The starting design is a 71-residue helical minibinder modelled against 7,8-dihydroneopterin aldolase from Plasticicumulans acidivorans.

Target sequence: MGRGMDIIFIEALNIETTIGVYAWERQIRQHVILDLELGADARKVYETGELRYGVDYMAVSTRLREFVGGQSCELVETLAERIAELLRTEFSIGWLRLRVSKPGAVPGARAVGVLIERGVRG

Starting design: GREEEYEQLFYHIRYNYREFLQDYRNGRYRSLDEMKRKFRPLMRFMIREFFGDDEEIQDFLYRLFRRRFGL

Predicted structure:
């Protein structure tokens, strides 16, 4: 790599899922908010016109809505790990940073959640 | 008392009621009455989670919260 990695981002992707440790949380759908940074080569996409060198953020968003919407995790950490694995295996993402936020979990906090970084930056 | 348990319960009921109201405004429910009919069992479940050891206080809190939120 002669230059640093480019990043494609998806900001504040809002998805309804089943999440939480309380028994009553199994009975409702709650919003989680995803903020993604995904490693890409935007210059090569520009130079070649070929999308295989970039990230198809529409396909990522669509797949994540389907996948996360079908999850029933207790912990945001578990959900984050599953999302990261999906991105790495189905979209061949070499590096990612992911924040999963759960609003309404703690009085006085706008959200609580986890921030993870996976893969090789470069 | 059990003030901390009550405060946690009240917080979660209030937060989720606001979410149900937003869902109603966004067209998920055909009427406010339908939304309330769906919310009341959830509220009872929440009360049981925090006060499952005392049916008398559960019944009291259920009536209190129905009045407080107009359910």

The binder sits across two patches of the target. From its first helix, Tyr11 lies against the target loop at Gly104, Val106 and Pro107 and hydrogen-bonds to the Gly104 backbone, while Tyr15 also covers Gly104. His12, together with Leu42, Phe45, Met46, Glu49 and Phe50 of the second helix, meets the patch formed by target Tyr22, Ala23, Trp24, Gln27 and Ile28. Binder Arg28 forms a salt bridge with target Glu16, although binder Asp23 brings a like charge close to that glutamate.

All structures and effects described here come from computation, and none was measured in the laboratory. Each step edits the binder and is compared with the baseline, the best design up to that point.

In step 1, Tyr11Arg/Glu49Asn ranks far lower than the starting design. The variant cannot be placed reliably on the target, so its contacts are unknown. The edits remove the ring lying on the target's Gly104 loop and shorten the side chain that hydrogen-bonds to the backbone of target Ala23, which may loosen both patches at once.

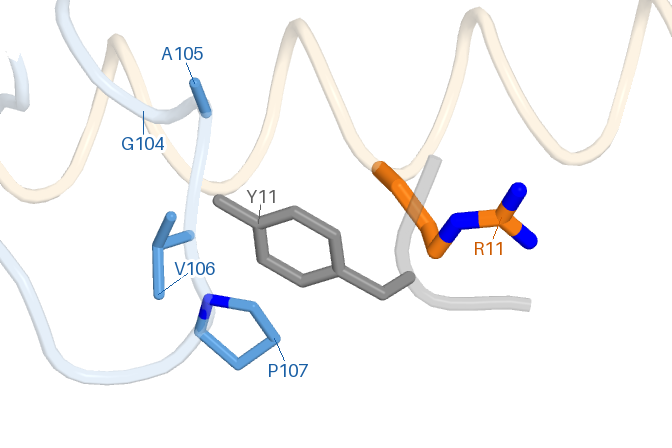
Tyr11Arg beside target Gly104, Ala105, Val106 and Pro107, with the old side chain in gray, the new one in orange and target residues in blue. In every panel, a dashed line is a polar contact in that particular model; the text follows the consensus of the predictions, so the two can differ.

Step 2, Phe45Tyr/Glu49Trp, is predicted to impair binding severely. Tyr45 still meets target Trp24 and Gln27 but leaves Ala23. Trp49 covers target Tyr22, Ala23 and Trp24 without the glutamate's backbone hydrogen bond, and binder His12 and Phe50 both lose Tyr22. The added bulk plausibly displaces neighbouring side chains.

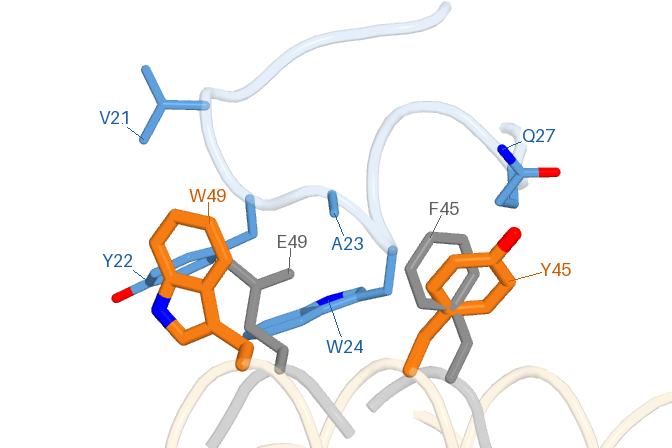
Phe45Tyr/Glu49Trp with target Val21, Tyr22, Ala23, Trp24 and Gln27.

With Tyr15Val/Glu49Ile in step 3, predicted binding is much weaker, and no dependable binding mode emerges. Valine has less reach toward target Gly104 than tyrosine, and the isoleucine side chain cannot hydrogen-bond to target Ala23. Both new residues are also β-branched, a shape less suited to helices.

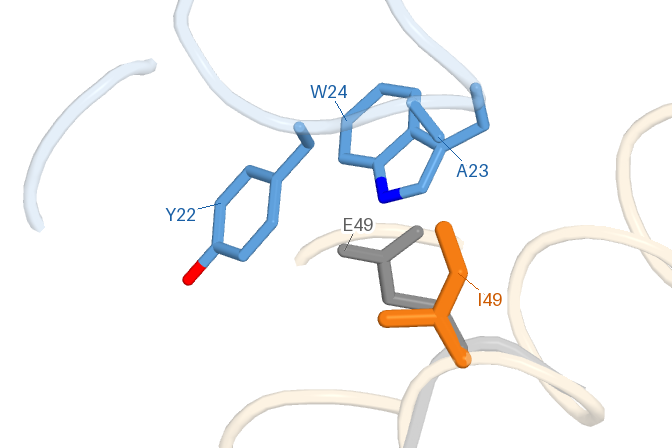
Glu49Ile, superimposed on the earlier design's pose, with target Tyr22, Ala23 and Trp24.

Asn16Gln/Arg66Lys, in step 4, ranks higher and becomes the baseline. In the first helix, Asn16 only grazes target Trp24 and Ile28, whereas Gln16, one methylene longer, rests on Ile28 and hydrogen-bonds to target Gln30. Binder Glu49 also gains contact with target Ala23 and a hydrogen bond to the Trp24 backbone. Position 66, in the third helix, has no lasting target contact as either residue. The glutamine's reach is thus the likelier explanation, although the edits are not tested separately.

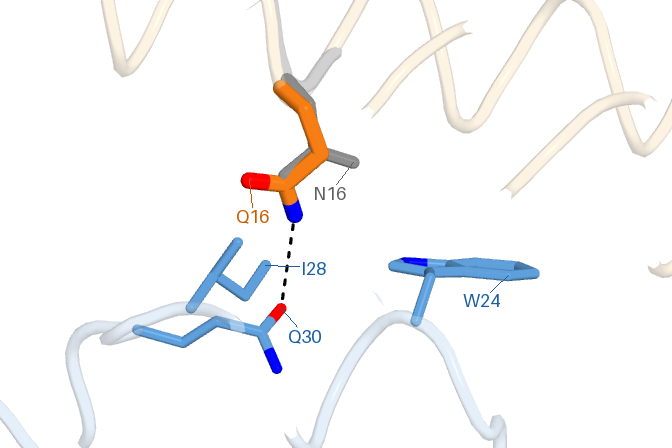
Asn16Gln with target Trp24, Ile28 and Gln30.

In step 5, Tyr15Leu/Phe50Met ranks far worse than this baseline. Leu15 stays on target Gly104, but Met50 gives up the phenylalanine's contact with target Tyr22 and finds no stable replacement. Binder His12 also loses Tyr22, Leu42 loses target Trp24, and Gln16 loses its bond to target Gln30. Flexible aliphatic chains may hold these surfaces less well than flat rings.

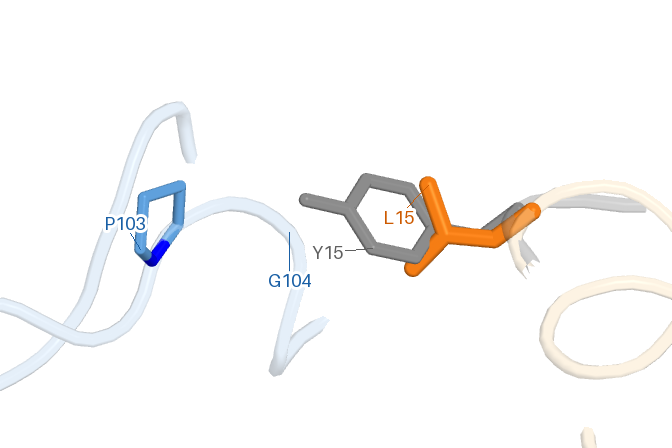
Tyr15Leu with target Pro103 and Gly104.

Step 6 introduces Tyr11Arg/Glu19Gln, which is predicted to be very damaging. Arg11 keeps none of the tyrosine's contacts with target Gly104, Val106 and Pro107. Position 19, in the first helix, remains peripheral, brushing target His31 and now Pro103. Binder Tyr15 gains contact with target Ala105 and a hydrogen bond to the Pro103 backbone, and binder Asp23 bonds to target His31, but these do not compensate. A charged, flexible chain appears ill-suited to this nonpolar loop.

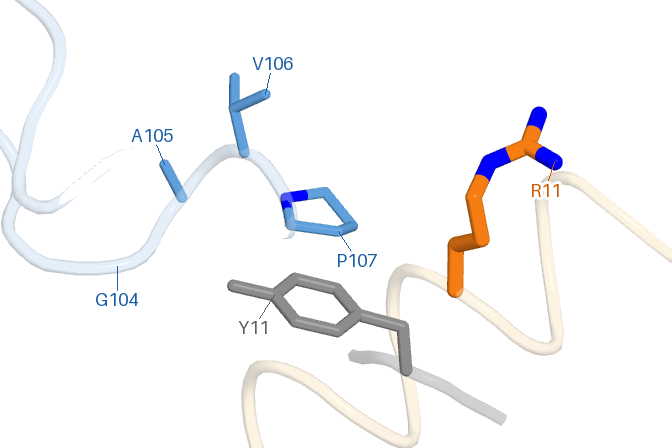
Tyr11Arg with target Gly104, Ala105, Val106 and Pro107.

Tyr15Arg/Leu42Tyr ranks much lower in step 7, and the binder's position becomes uncertain. One edit puts a charge where a ring covered target Gly104, and the other puts a larger side chain where leucine fitted against target Trp24 and Ile28. Either mismatch could be responsible.

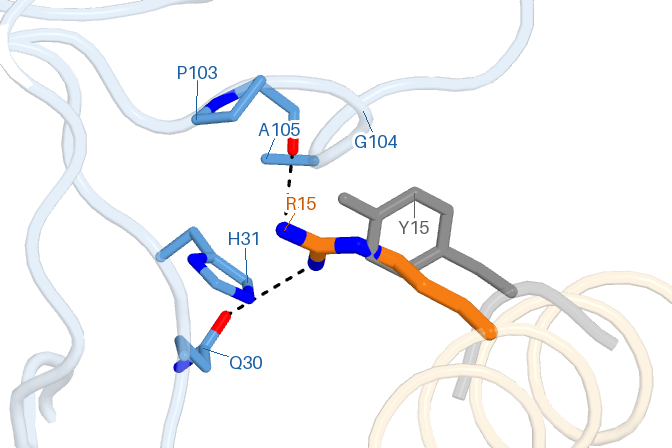
Tyr15Arg with target Gln30, His31, Pro103, Gly104 and Ala105.

In step 8, Tyr15Lys/Phe45Leu is predicted to impair binding. Lys15 still reaches target Gly104, while Leu45 keeps target Trp24 but loses Ala23 and Gln27. The hydrogen bonds from binder Gln16 to target Gln30 and from binder Glu49 to target Ala23 disappear, as does the contact of binder His12 with target Tyr22. The loosening extends beyond the edited sites and cannot be assigned to one of them.

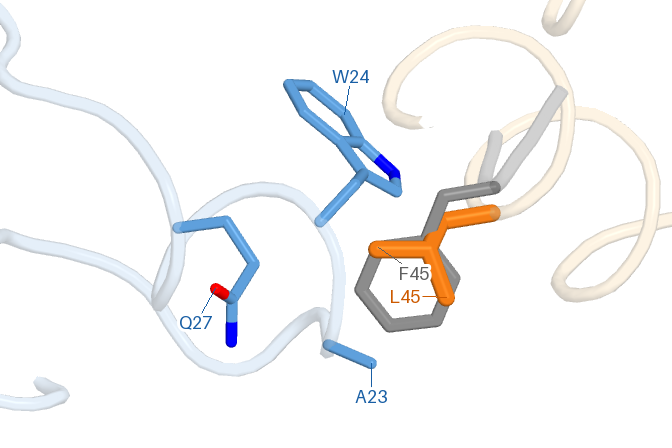
Phe45Leu with target Ala23, Trp24 and Gln27.

Step 9, Glu49Pro/Phe50Tyr, also ranks lower. The binder shifts, with Pro49 against target Ala23 and Gln27, and Tyr50 leaving target Tyr22 to take over the backbone hydrogen bonds to Ala23 and Trp24. Binder Glu5 and Gln8 now reach Tyr22, and Glu5 bonds to the Ala23 backbone. In exchange, binder His12 loses Tyr22, and Tyr11 and Gln16 lose their bonds to target Gly104 and Gln30. Proline, which lacks a backbone NH, may distort the second helix and contribute to the shift.

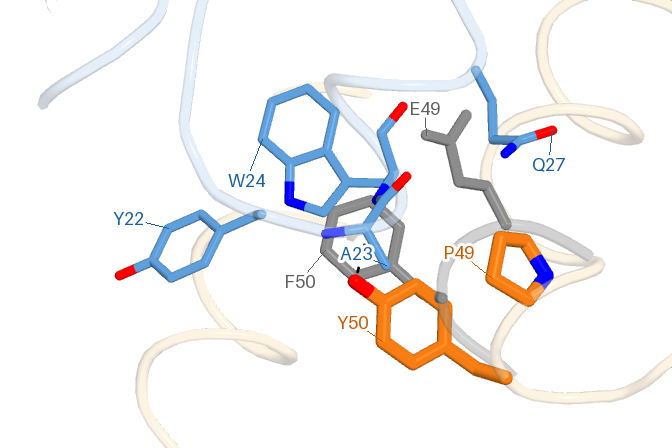
Glu49Pro/Phe50Tyr with target Tyr22, Ala23, Trp24 and Gln27, the old binder being overlaid on the new pose.

His12Phe/Glu19Gln, in step 10, is predicted to be tolerated, ranking about level with the baseline, and is not carried forward. Phe12 retains the histidine's contacts with target Tyr22 and Trp24 and adds Ala105, while Gln19 remains at the fringe of target His31. Binder Tyr15 gains target Pro103, but Tyr11 loses its bond to Gly104. Either ring seems to serve at position 12. Because Glu19Gln is tolerated here, Tyr11Arg is the more probable cause of the decline in step 6.

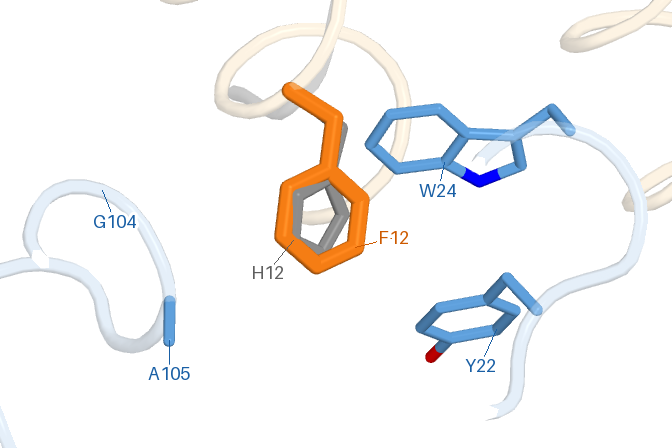
His12Phe with target Tyr22, Trp24, Gly104 and Ala105.

For His12Met/Glu49Phe in step 11, predicted binding is far weaker. The complex is too uncertain for contacts to be read. The variant lacks both the ring that position 12 sets against target Tyr22 and Trp24 and the carboxylate that bonds to the nearby target backbone, so both losses fall on the same patch.

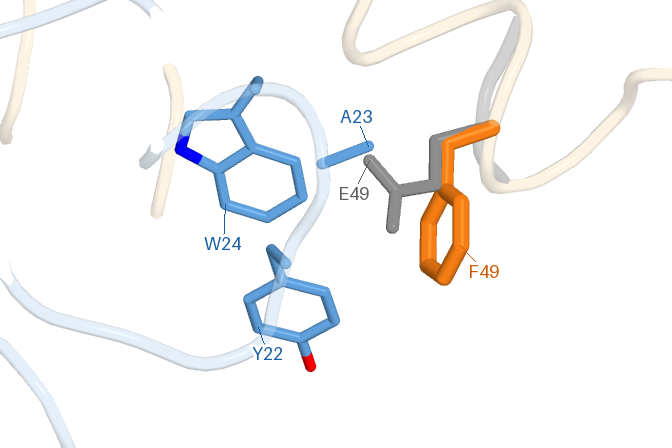
Glu49Phe, superimposed on the earlier design's pose, with target Tyr22, Ala23 and Trp24.

Step 12, Tyr11Glu/Leu42Lys, ranks far worse and likewise yields no trustworthy placement. Charges replace the side chains that cover target Val106 and Pro107 in one patch and Trp24 and Ile28 in the other. Burying them would cost hydration, probably with little to gain from these nonpolar partners.

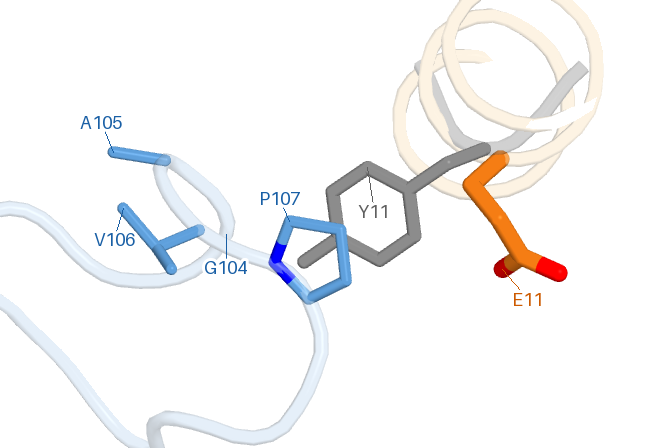
Tyr11Glu, superimposed on the earlier design's pose, with target Gly104, Ala105, Val106 and Pro107.

In step 13, Gln8Leu/Asn26Ala is predicted to improve binding, and both edits join Asn16Gln/Arg66Lys in the baseline. Gln8 has no persistent contact, whereas Leu8, one helical turn from Tyr11, lies against target Pro107. Position 26, later in the same helix, stays off the target before and after. Extending the hydrophobic cover over the proline ring is the natural interpretation, though alanine's preference for helices could also contribute.

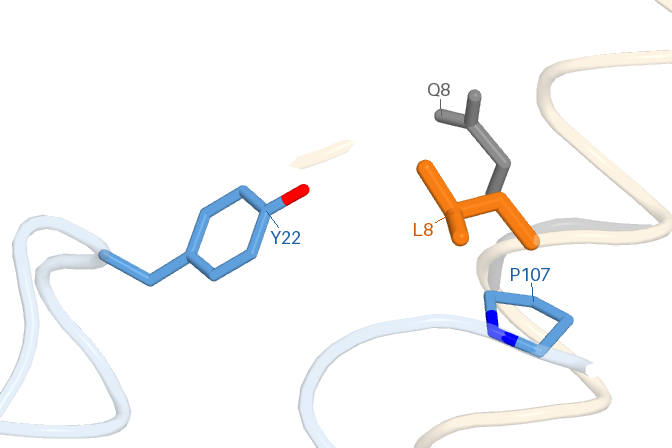
Gln8Leu with target Tyr22 and Pro107.

Met46Phe/Phe50Glu ranks much lower than the updated baseline in step 14, and the model settles on no clear arrangement. A rigid ring replaces the adaptable methionine on target Trp24, and a carboxylate replaces the ring on target Tyr22. Crowding at the first site and lost hydrophobic contact at the second are both possible causes.

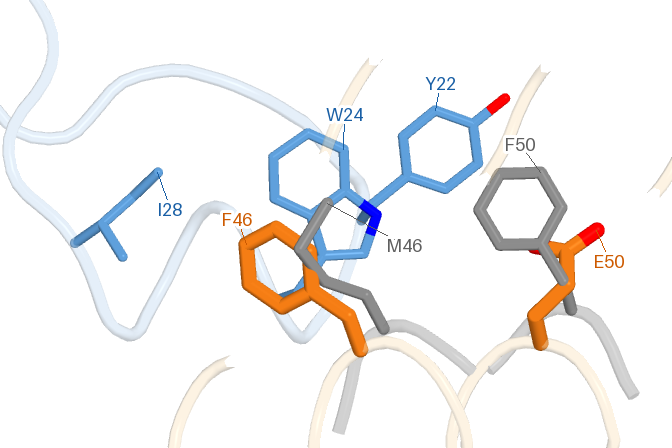
Met46Phe/Phe50Glu with target Tyr22, Trp24 and Ile28.

Step 15, Phe45Val/Arg68Lys, leaves the ranking essentially unchanged, and the baseline is kept. Val45 still touches target Ala23 and Trp24 but no longer Gln27, and position 68 in the third helix remains away from the interface. Binder His12 loses target Tyr22, and Glu49 loses its packing against target Ala23 and its bond to the Trp24 backbone. The contacts do not explain why these losses cost so little, but position 45 evidently need not be aromatic.

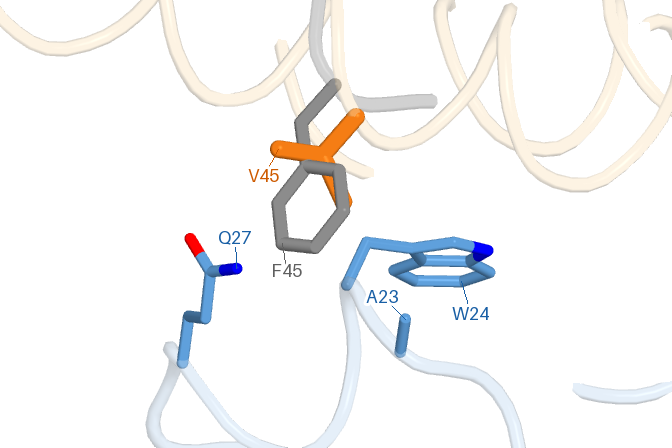
Phe45Val with target Ala23, Trp24 and Gln27.

In step 16, Arg28His/Met46Leu is predicted to be highly damaging, and no credible complex results. Histidine in this binder loop is shorter than arginine and mostly neutral, so it is unlikely to sustain the salt bridge to target Glu16. Branched leucine may also fit target Trp24 less well than methionine does.

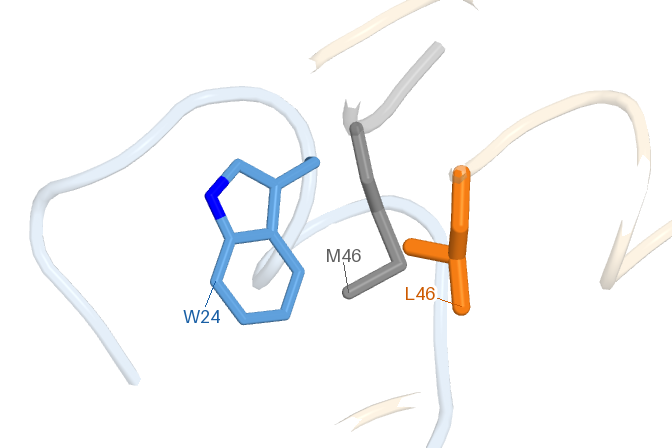
Met46Leu with target Trp24.

Phe45His/Phe50Ala, in step 17, ranks far lower. His45 leaves target Ala23 and Trp24 and only skims Gln27 and Ile28, while Ala50 trades target Tyr22 for Trp24. Binder Glu5 and Leu8 move onto Trp24, and Leu8 also meets Tyr22. Meanwhile, binder Tyr11 loses its bond to target Gly104, and Gln16 loses both Trp24 and its bond to target Gln30. Removing so much hydrophobic surface from the second helix appears to let the interface rearrange.

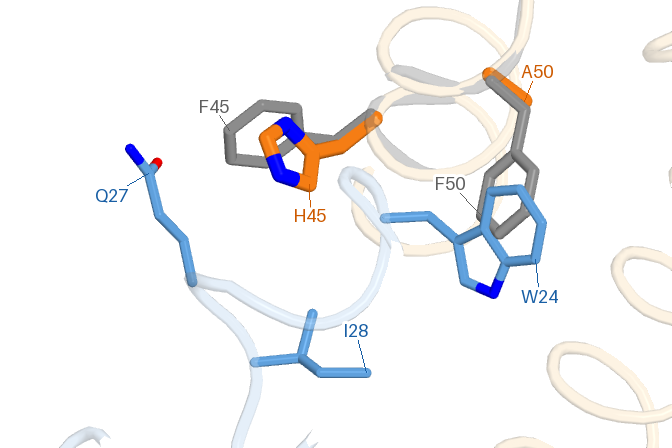
Phe45His/Phe50Ala with target Trp24, Gln27 and Ile28, the old binder being overlaid on the new pose.

Predicted binding is much weaker for Leu42Ile/Phe50Trp in step 18. Ile42 keeps target Ile28 but loses Trp24. The larger Trp50 reaches Trp24 in addition to target Tyr22, while binder His12 loses Tyr22. Both edits preserve the chemical class of the side chain, suggesting that shape matters here as well as hydrophobicity.

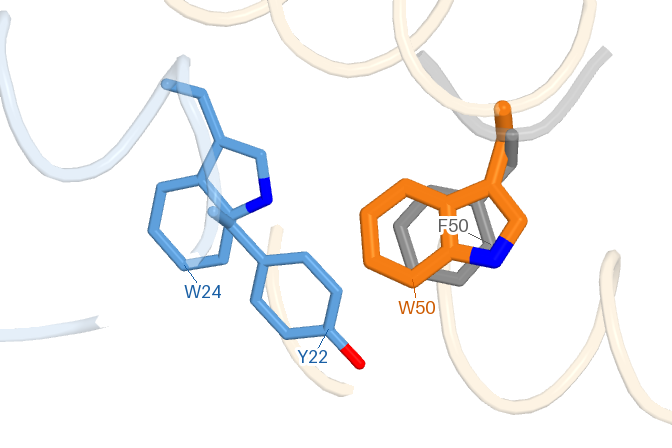
Phe50Trp with target Tyr22 and Trp24.

Step 19, Tyr15Asn/Glu49Ile, ranks far worse. Asn15 exchanges the ring's packing against target Gly104 for a hydrogen bond to its backbone. Ile49 remains on target Ala23 and Trp24 but loses Tyr22 and the backbone hydrogen bonds, and binder Gln16 no longer bonds to target Gln30. The new polar contact apparently cannot offset these losses.

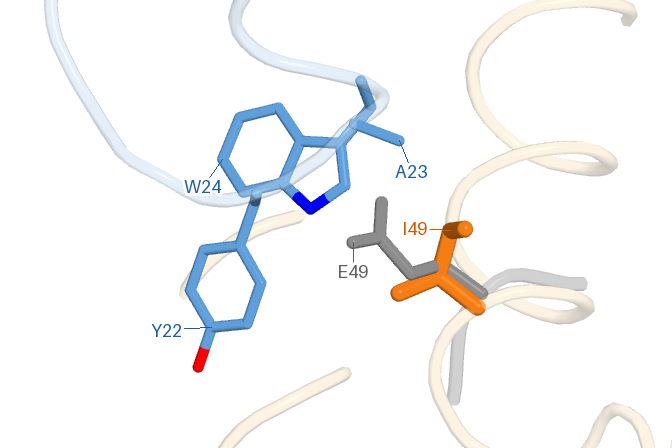
Glu49Ile with target Tyr22, Ala23 and Trp24.

The best design overall is the baseline from step 13, which carries Gln8Leu/Asn16Gln/Asn26Ala/Arg66Lys. It ranks far higher than the starting design, and its interface is predicted with confidence. It keeps the original contacts and adds those of Leu8 and Gln16, further bonding by Glu49, and a hydrogen bond from Tyr11 to the backbone of target Val106.

Final design: GREEEYELLFYHIRYQYREFLQDYRAGRYRSLDEMKRKFRPLMRFMIREFFGDDEEIQDFLYRLFKRRFGL

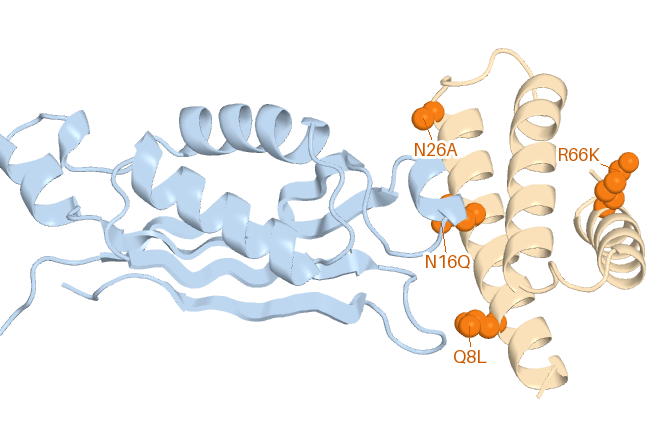
The whole final complex, with the target in pale blue, the binder in pale orange and side chains that differ from the start as orange spheres.

Because every step pairs edits, the preferences of individual positions are inferences. On the target loop from Gly104 to Pro107, the predictions favor uncharged cover, supplied by binder Tyr11 and Tyr15 and extended by leucine at position 8. Every variant with a charge at 11, or any replacement at 15, ranks lower. Between the patches, they favor glutamine at binder position 16, long enough to lie on target Ile28 and bond to Gln30.

Around target Tyr22 and Trp24, the predictions favor a ring at binder position 12, either histidine or phenylalanine, and the close hydrophobic fit of Leu42, Met46 and Phe50. Position 45 accepts valine as well as phenylalanine, although variants with leucine, tyrosine or histidine there rank lower. Glu49 appears to supply the hydrogen-bond acceptor that suits the backbone of target Ala23 and Trp24, and every variant replacing it ranks lower. Binder Arg28 is best left paired with target Glu16, though that rests on a single step. The changes to avoid are charges on the nonpolar patches, added bulk in the second helix and loss of the Glu49 carboxylate. The predicted gains come with edits that keep this core intact and bring previously idle or marginal positions into contact with the target.